# Fitting a nanobody to a HicB-like antitoxin

How does a binder grip a surface where acidic and oily side chains sit side by side? Carboxylates need water or hydrogen-bond donors, while hydrocarbon needs a close-fitting cover. Our target, a HicB-like antitoxin domain-containing protein from Cyanobacteriota, presents both on a helix, beside a histidine-bearing strand.

Target sequence: MKLHYTIVMQWSNEDRCYLVHLPDFPTQQFHTHGDTYEEALNNAQEVLELLLQEYQEEGKPLPQPKPLEHPLKLA

Starting nanobody: EVQLVESGGGVVQPGRSLRLSCAASGFSLRTYYMHWVRQAPGKGLEWIGNILGSRSIYYNPSLKSLVTISRDDSTNTLYLQMNSLRAEDTAIYYCARDTGLFVLTFGPEGLDYWGKGTLVTVSS

Co-folded model of the target and the binder:
Amino acid sequence: MKLHYTIVMQWSNEDRCYLVHLPDFPTQQFHTHGDTYEEALNNAQEVLELLLQEYQEEGKPLPQPKPLEHPLKLA
Amino acid sequence: EVQLVESGGGVVQPGRSLRLSCAASGFSLRTYYMHWVRQAPGKGLEWIGNILGSRSIYYNPSLKSLVTISRDDSTNTLYLQMNSLRAEDTAIYYCARDTGLFVLTFGPEGLDYWGKGTLVTVSS
Repeated sequence: MKLHYTIVMQWSNEDRCYLVHLPDFPTQQFHTHGDTYEEALNNAQEVLELLLQEYQEEGKPLPQPKPLEHPLKLA
Repeated sequence: EVQLVESGGGVVQPGRSLRLSCAASGFSLRTYYMHWVRQAPGKGLEWIGNILGSRSIYYNPSLKSLVTISRDDSTNTLYLQMNSLRAEDTAIYYCARDTGLFVLTFGPEGLDYWGKGTLVTVSS
């Protein structure tokens, strides 16, 4: 599986965990979660696999990942 | 149109097992956290657990030894297996879809689509 999709892990004070946002798959704001960075990343990889399977089985074209277009400017 | 229909409820003797089904239409279960929630007579809603994939199955710790959540993606159906049923397990059992806004909000506020529920009565 290609891992070029963006994964965003954001701490939630309410849920006391990292929520996972996948900007390339905007069907849900958060697709999964984890109590640690490692768990959240592992779960993010699982949901990406499930999304790719769904798109393939439904014959839908995969979203094109949006690469970083500009380098980050540090100071 | 998103629709969830629970089935498999009924009257059952204590100590028996029961499997509830939740048939989903209008969306694919595979990519959403799906939840089971129950409400006993005169009580509030009690979260039972949820499932997204084989590595993302979570249970209410007080119920973990009594229940198993599974799904069949080929039939788009969610299941709740309950074992060693007791009178206190008498409740209306609902399946519900996670909003994707509050994935760990284990109360009913994080769930946007609900079935009508199926009644389980555990009675001798």

Numbering is sequential along each chain, with no antibody scheme. Every structure and binding verdict here is computed from a modeled interface, and none is measured. Each step alters the nanobody and is compared with the parent sequence, the best design so far.

## CDR1 and CDR2 across the helix and strand

What happens with tyrosine in place of Ser56 and serine in place of Tyr58?

Prediction: Modeled binding is greatly reduced. In the parent, these CDR2 residues hydrogen-bond to the target helix, Ser56 to Glu46 and Tyr58 to Asn43, and the ring rests against target His33. The variant has no reliable pose, suggesting that small and large hydroxyl-bearing side chains are not interchangeable here.

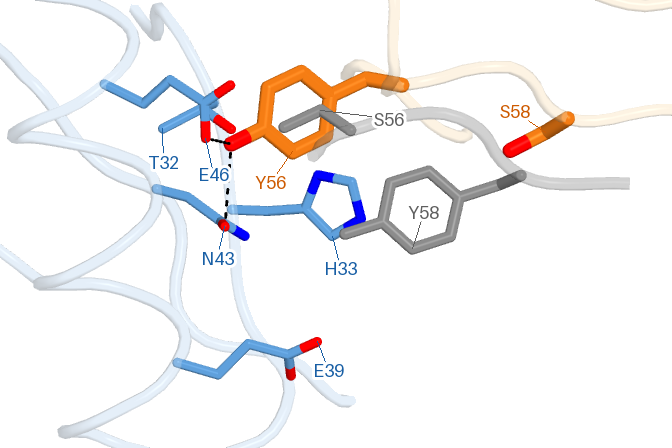
Tyrosine in place of Ser56 and serine in place of Tyr58 near target His33, Asn43 and Glu46, with old side chains gray, new ones orange and target residues blue. Only one of the repeated predictions is pictured each time, with dashes for its possible hydrogen bonds; the text counts only contacts that most of the models share.

What about histidine in place of Tyr32, in CDR1?

Prediction: The calculation disfavors it. Tyr32 lies against Gln28 of a target loop. A smaller, more polar ring may cover it less well, though the variant's placement is uncertain.

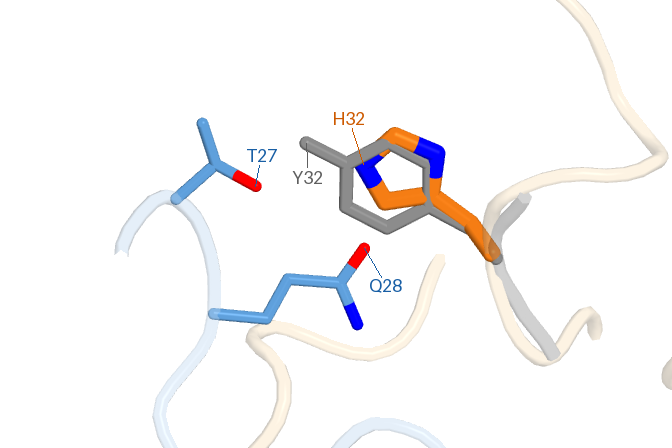
Histidine in place of Tyr32, beside target Thr27 and Gln28.

How does glycine fare in place of both Ser54 and Leu101?

Prediction: This is expected to be a much weaker binder. Ser54 bonds to target Glu46 through its backbone, and Leu101 leans on target Gln29. No dependable pose emerges; the glycines may loosen both loops while removing the leucine's packing.

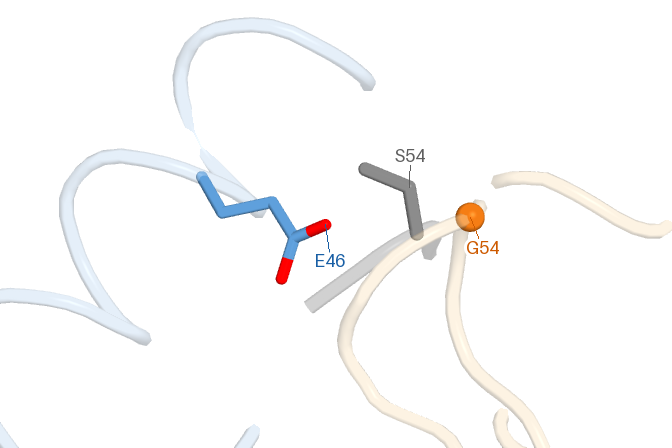
Glycine in place of Ser54, overlaid on the parent's pose near target Glu46.

What follows from serine in place of Arg30, threonine in place of Leu52 and isoleucine in place of Leu104?

Prediction: The trio is far inferior by the score. Arg30 forms a salt bridge with target Glu57, Leu52 covers target Val47 and Leu50, and Leu104 meets target Asp15 and His33. Charge and shape change together, and the variant cannot be placed reliably, so the blame stays shared.

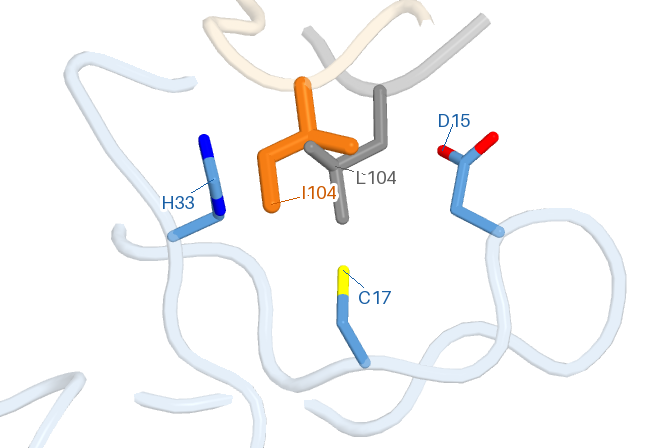
Isoleucine in place of Leu104, overlaid on the parent's pose near target Asp15, Cys17 and His33.

And glycine in place of Arg55, with serine in place of Thr105?

Prediction: The pair is predicted to destabilize the complex severely. Arg55 contacts target Glu46 and pairs with target Glu49, whereas Thr105 only grazes target Asp15. Lost contacts or a floppier CDR2 could be responsible, but the geometry is unresolved.

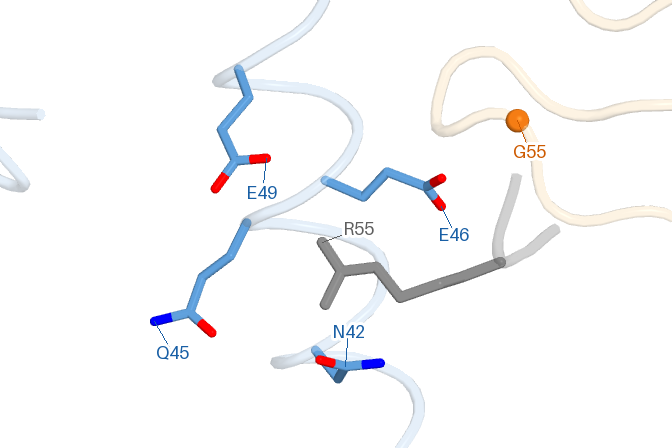
Glycine in place of Arg55, overlaid on the parent's pose near target Glu46 and Glu49.

What comes of asparagine in place of Tyr33, tyrosine in place of Gly53 and valine in place of Leu101?

Prediction: Computed binding falls sharply, with no trustworthy pose. Tyr33 both packs against and hydrogen-bonds to target Thr32 and His33. Asparagine may fall short of them, a ring at 53 may crowd target Glu46 and Leu50, and valine may miss target Gln29.

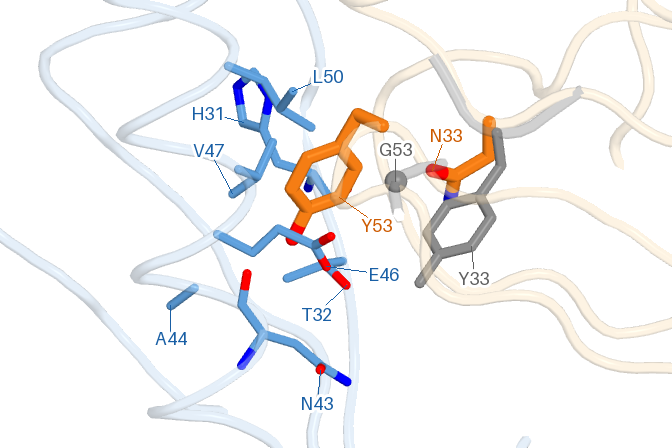
Tyrosine in place of Gly53 and asparagine in place of Tyr33, overlaid on the parent's pose near target Thr32, Glu46 and Leu50.

What of phenylalanine in place of Leu29, serine in place of Arg55 and glutamate in place of Thr99?

Prediction: This is expected to be a much stronger binder, and it becomes the parent sequence. Position 55 trades its salt bridge to target Glu49 for hydrogen bonds to target Asn43 and Glu46. The pose shifts: Ser56 now bonds to target Thr32, and Tyr33 and Tyr58 reach the target backbone at His31 and Asp15, respectively. Binder Arg30 and Thr31 leave target Leu50.

A short hydroxyl may let CDR2 seat more snugly. Positions 29 and 99 have no steady target contact, but they could shape the loops, so serine cannot take sole credit.

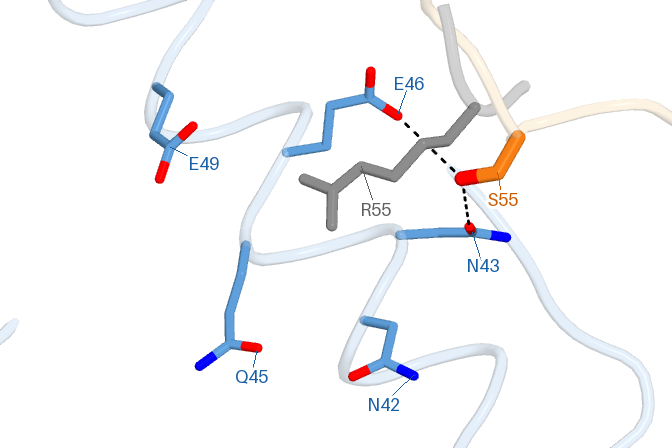
Serine in place of Arg55, near target Asn43, Glu46 and Glu49.

## The target strand and the loops around it

How does this parent respond to threonine in place of both Ser56 and Tyr58, plus valine in place of Leu104?

Prediction: The calculation strongly disfavors the step. Ser56 bonds to target Thr32, Tyr58 covers target Cys17 and His33, and Leu104 now lies along target Phe30 to His33. Short, beta-branched side chains may fit these spaces poorly, although no firm pose shows how.

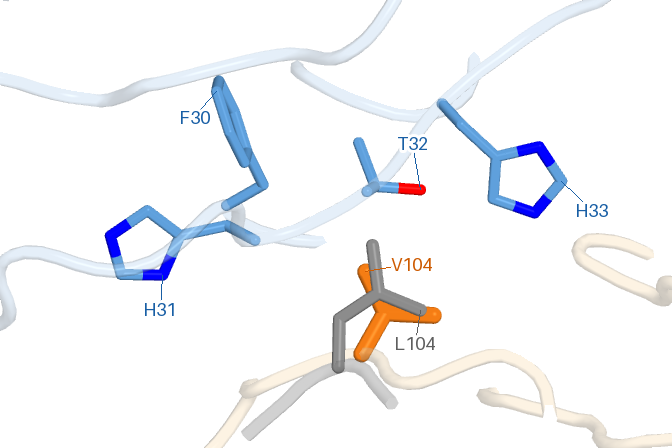
Valine in place of Leu104, beside target Phe30 through His33.

What if Tyr58 stays, with tyrosine in place of Ser56 and valine in place of Leu104?

Prediction: Expected binding is again greatly reduced, and placement is uncertain. The ring may be too large for serine's spot by target Thr32, while valine offers the strand less surface than leucine.

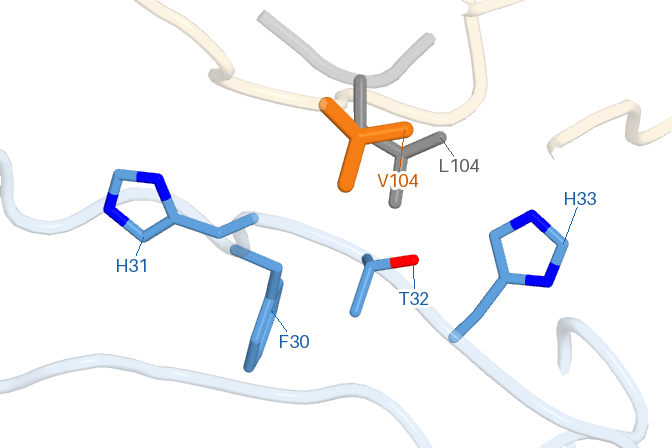
Valine in place of Leu104, with target Phe30, His31, Thr32 and His33.

What does valine in place of Tyr33 do alone?

Prediction: It is far inferior by the score. Tyrosine hydrogen-bonds to target Thr32 and the backbone of target His31; valine keeps no lasting contact. This single replacement suggests that the position needs reach and a polar tip.

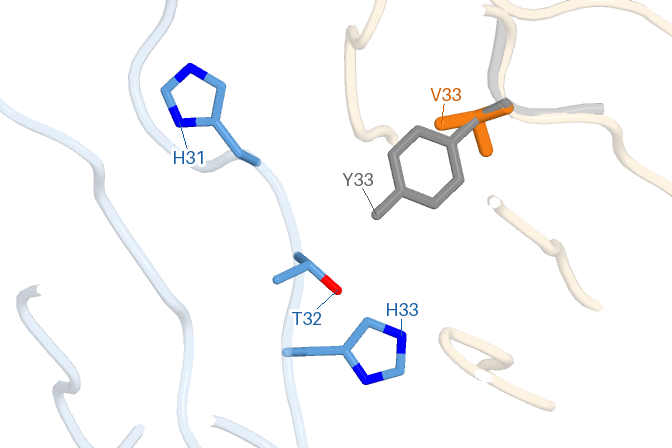
Valine in place of Tyr33, near target His31, Thr32 and His33.

In CDR3, what about glutamate in place of Gly100 and alanine in place of Asp112?

Prediction: The pair is predicted to stabilize the complex, and both are carried forward. Neither old residue holds the target steadily, and of the new ones only Glu100 brushes it, at Gln29. Binder Ser55 gains a backbone hydrogen bond to target Glu46, but Tyr33 loses its bond to target Thr32, and Tyr58 and Phe106 leave target Cys17. These mixed changes do not clearly explain the gain.

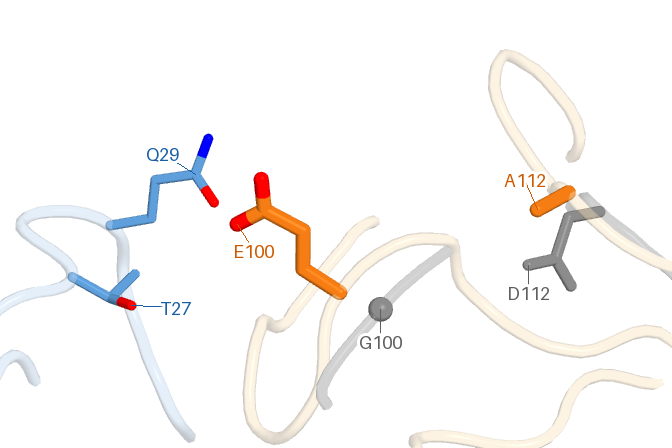
Glutamate in place of Gly100 and alanine in place of Asp112, with target Thr27 and Gln29.

What happens with isoleucine in place of Leu52, glutamate in place of Ser56 and tryptophan in place of Val103?

Prediction: A much weaker binder is expected. The original residues touch target Val47, Thr32 and Gln29, respectively. Added bulk, or negative charge near the acidic helix, may interfere, but the model settles on no clear arrangement.

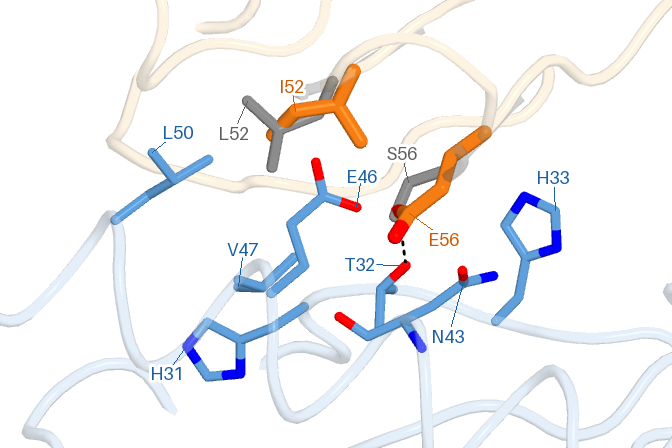
Glutamate in place of Ser56 and isoleucine in place of Leu52, near target Thr32, Glu46 and Val47.

And alanine in place of Leu104?

Prediction: Modeled binding is reduced. The backbone-to-backbone hydrogen bond with target Phe30 survives, but packing against target His31, Thr32 and His33 disappears. New contacts from Tyr58 to target Cys17 and from Phe106 to target His33 apparently do not make up for it.

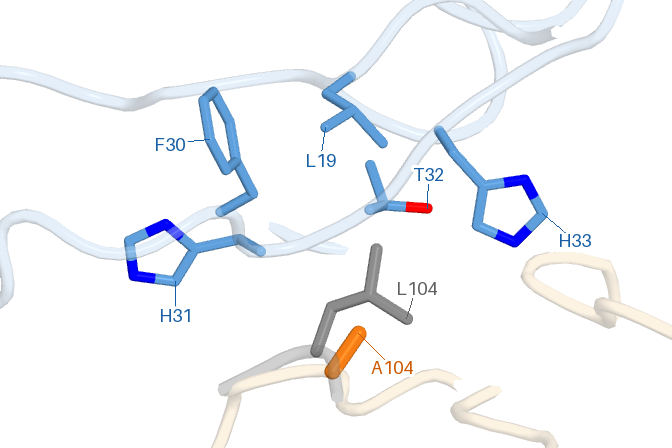
Alanine in place of Leu104, near target Leu19 and Phe30 through His33.

## Along the target helix

How does threonine in place of Leu52 fare by itself?

Prediction: It is heavily disfavored by the calculation. Leucine sits against target Val47, whereas threonine merely skims target Glu49 in a different pose. The leucine's hydrocarbon may help position CDR2 on the helix.

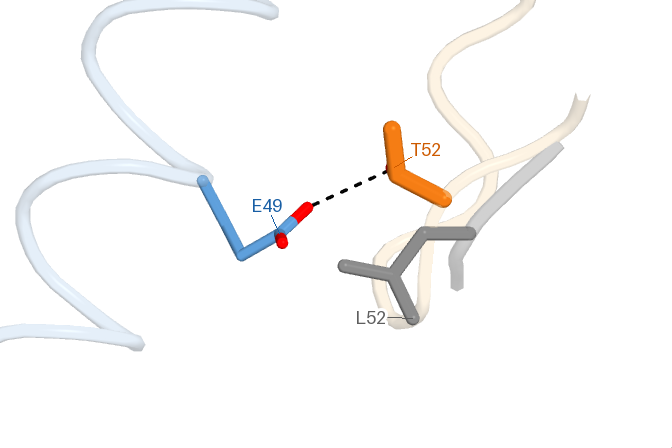
Threonine in place of Leu52 near target Glu49, with the parent overlaid on the new pose.

What does one added methyl group do, with threonine in place of Ser56?

Prediction: It is predicted to destabilize the complex greatly. The residue leaves target Thr32 and bonds to target Asn43 and Glu46. Despite some gains elsewhere, Ser55 loses its bond to target Asn43, and Phe102 its backbone bond to target His31. Threonine seems to compete with its neighbor: more contacts at one position need not make a better interface.

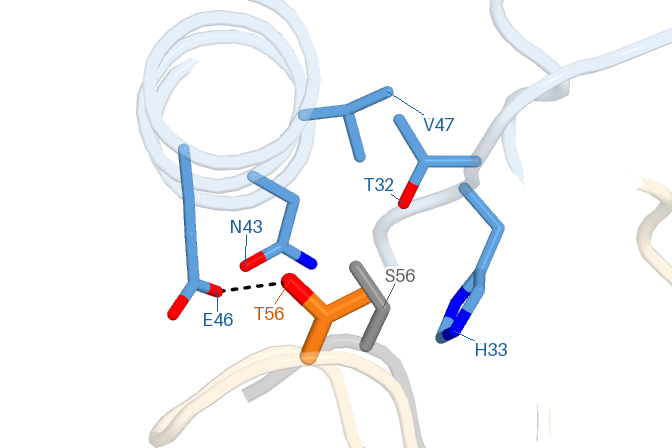
Threonine in place of Ser56, among target Thr32, Asn43 and Glu46.

What about alanine in place of both Tyr33 and Ser55?

Prediction: Computed binding drops steeply, and no convincing pose remains. Alanine lacks the hydroxyls that link Tyr33 to target His31 and Ser55 to target Asn43 and Glu46, so the grip probably loosens on strand and helix together.

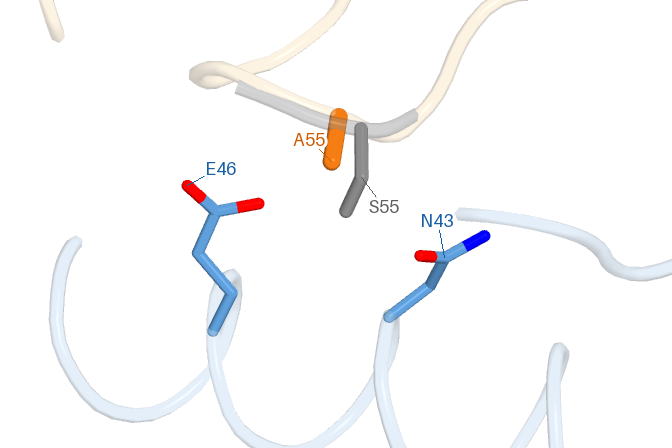
Alanine in place of Ser55, overlaid on the parent's pose near target Asn43 and Glu46.

What follows from aspartate in place of both Thr31 and Ser56?

Prediction: The result is far inferior by the score. Binder Thr31 rests against target Glu54, and Ser56 bonds to target Thr32. Repulsion from the acidic helix is plausible, though the pose is too uncertain to confirm it.

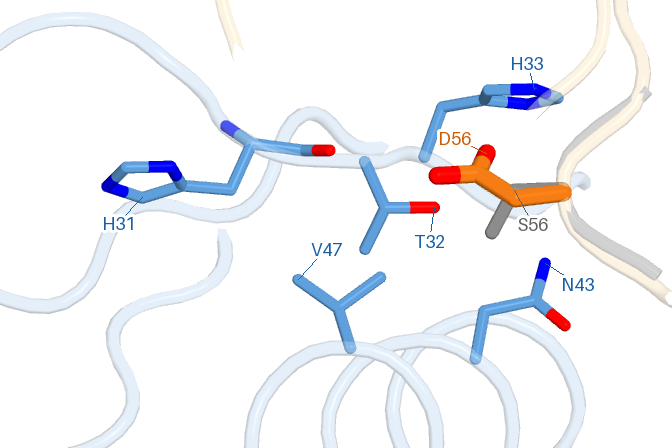
Aspartate in place of Ser56, overlaid on the parent's pose near target Thr32, His33 and Asn43.

How about isoleucine in place of Leu52 and arginine in place of Ser55?

Prediction: This is expected to be a weaker binder. Isoleucine only grazes target Val47, where leucine packs. Arginine keeps the backbone bond to target Glu46 and reaches the backbone of target Asn42, but lacks serine's side-chain bonds to Asn43 and Glu46. Either loss could matter.

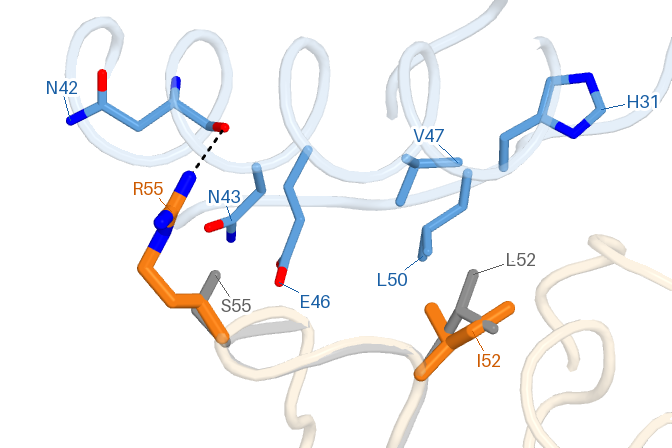
Arginine in place of Ser55 and isoleucine in place of Leu52, near target Asn42, Asn43, Glu46 and Val47.

What does proline in place of Leu101 do?

Prediction: Modeled binding is improved, and the replacement is kept. Leucine scarcely reaches target Glu54, and proline has no steady contact, so contacts do not explain the result. Proline may stiffen CDR3 in a useful shape.

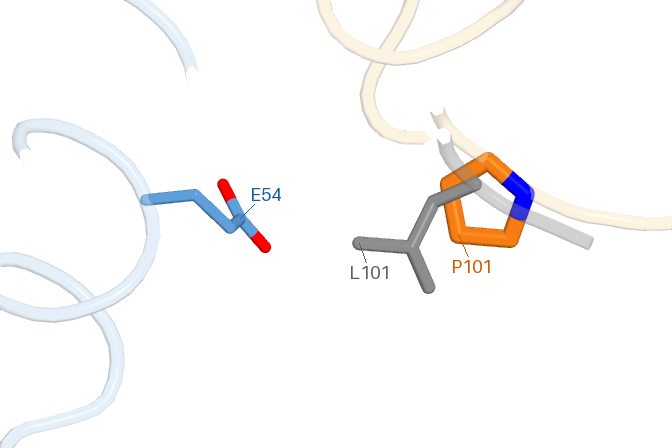
Proline in place of Leu101, with target Glu54.

## The whole interface

This last parent sequence is the best overall, with predicted binding far above the start. It carries Phe29, Ser55, Glu99, Glu100, Pro101 and Ala112, and its interface is modeled with confidence.

Final nanobody: EVQLVESGGGVVQPGRSLRLSCAASGFSFRTYYMHWVRQAPGKGLEWIGNILGSSSIYYNPSLKSLVTISRDDSTNTLYLQMNSLRAEDTAIYYCARDEEPFVLTFGPEGLAYWGKGTLVTVSS

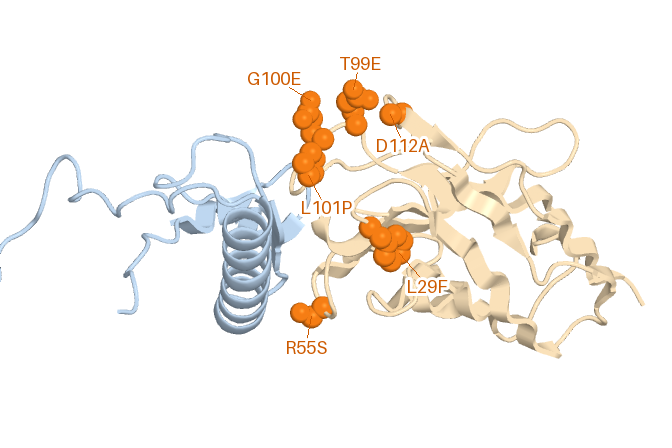
The final complex, with the target pale blue, the binder pale orange and side chains that differ from the start as orange spheres.

What, then, does this target want? Along its strand, the predictions favor a long hydrogen-bonding ring at binder position 33 and a full leucine at 104. In CDR2 they favor leucine at 52, although its Val47 contact is not evident in the final model, and small hydroxyls at 54 to 56, facing target Glu46, Asn43 and Thr32.

Other modeled contacts are not tested singly. Tyr58 bridges target Asp15 and His33, Phe102 covers target Leu50 and Leu51, and Phe106 meets target Leu19. Arg30 and framework Lys64 pair with target Glu57 and Asp35, respectively.

The predictions disfavor trimming Tyr33 or Leu104, beta-branching at 52 and every tested substitute for Ser56, even threonine. They leave more room for change at binder positions with little direct contact, particularly 99 to 101 in CDR3.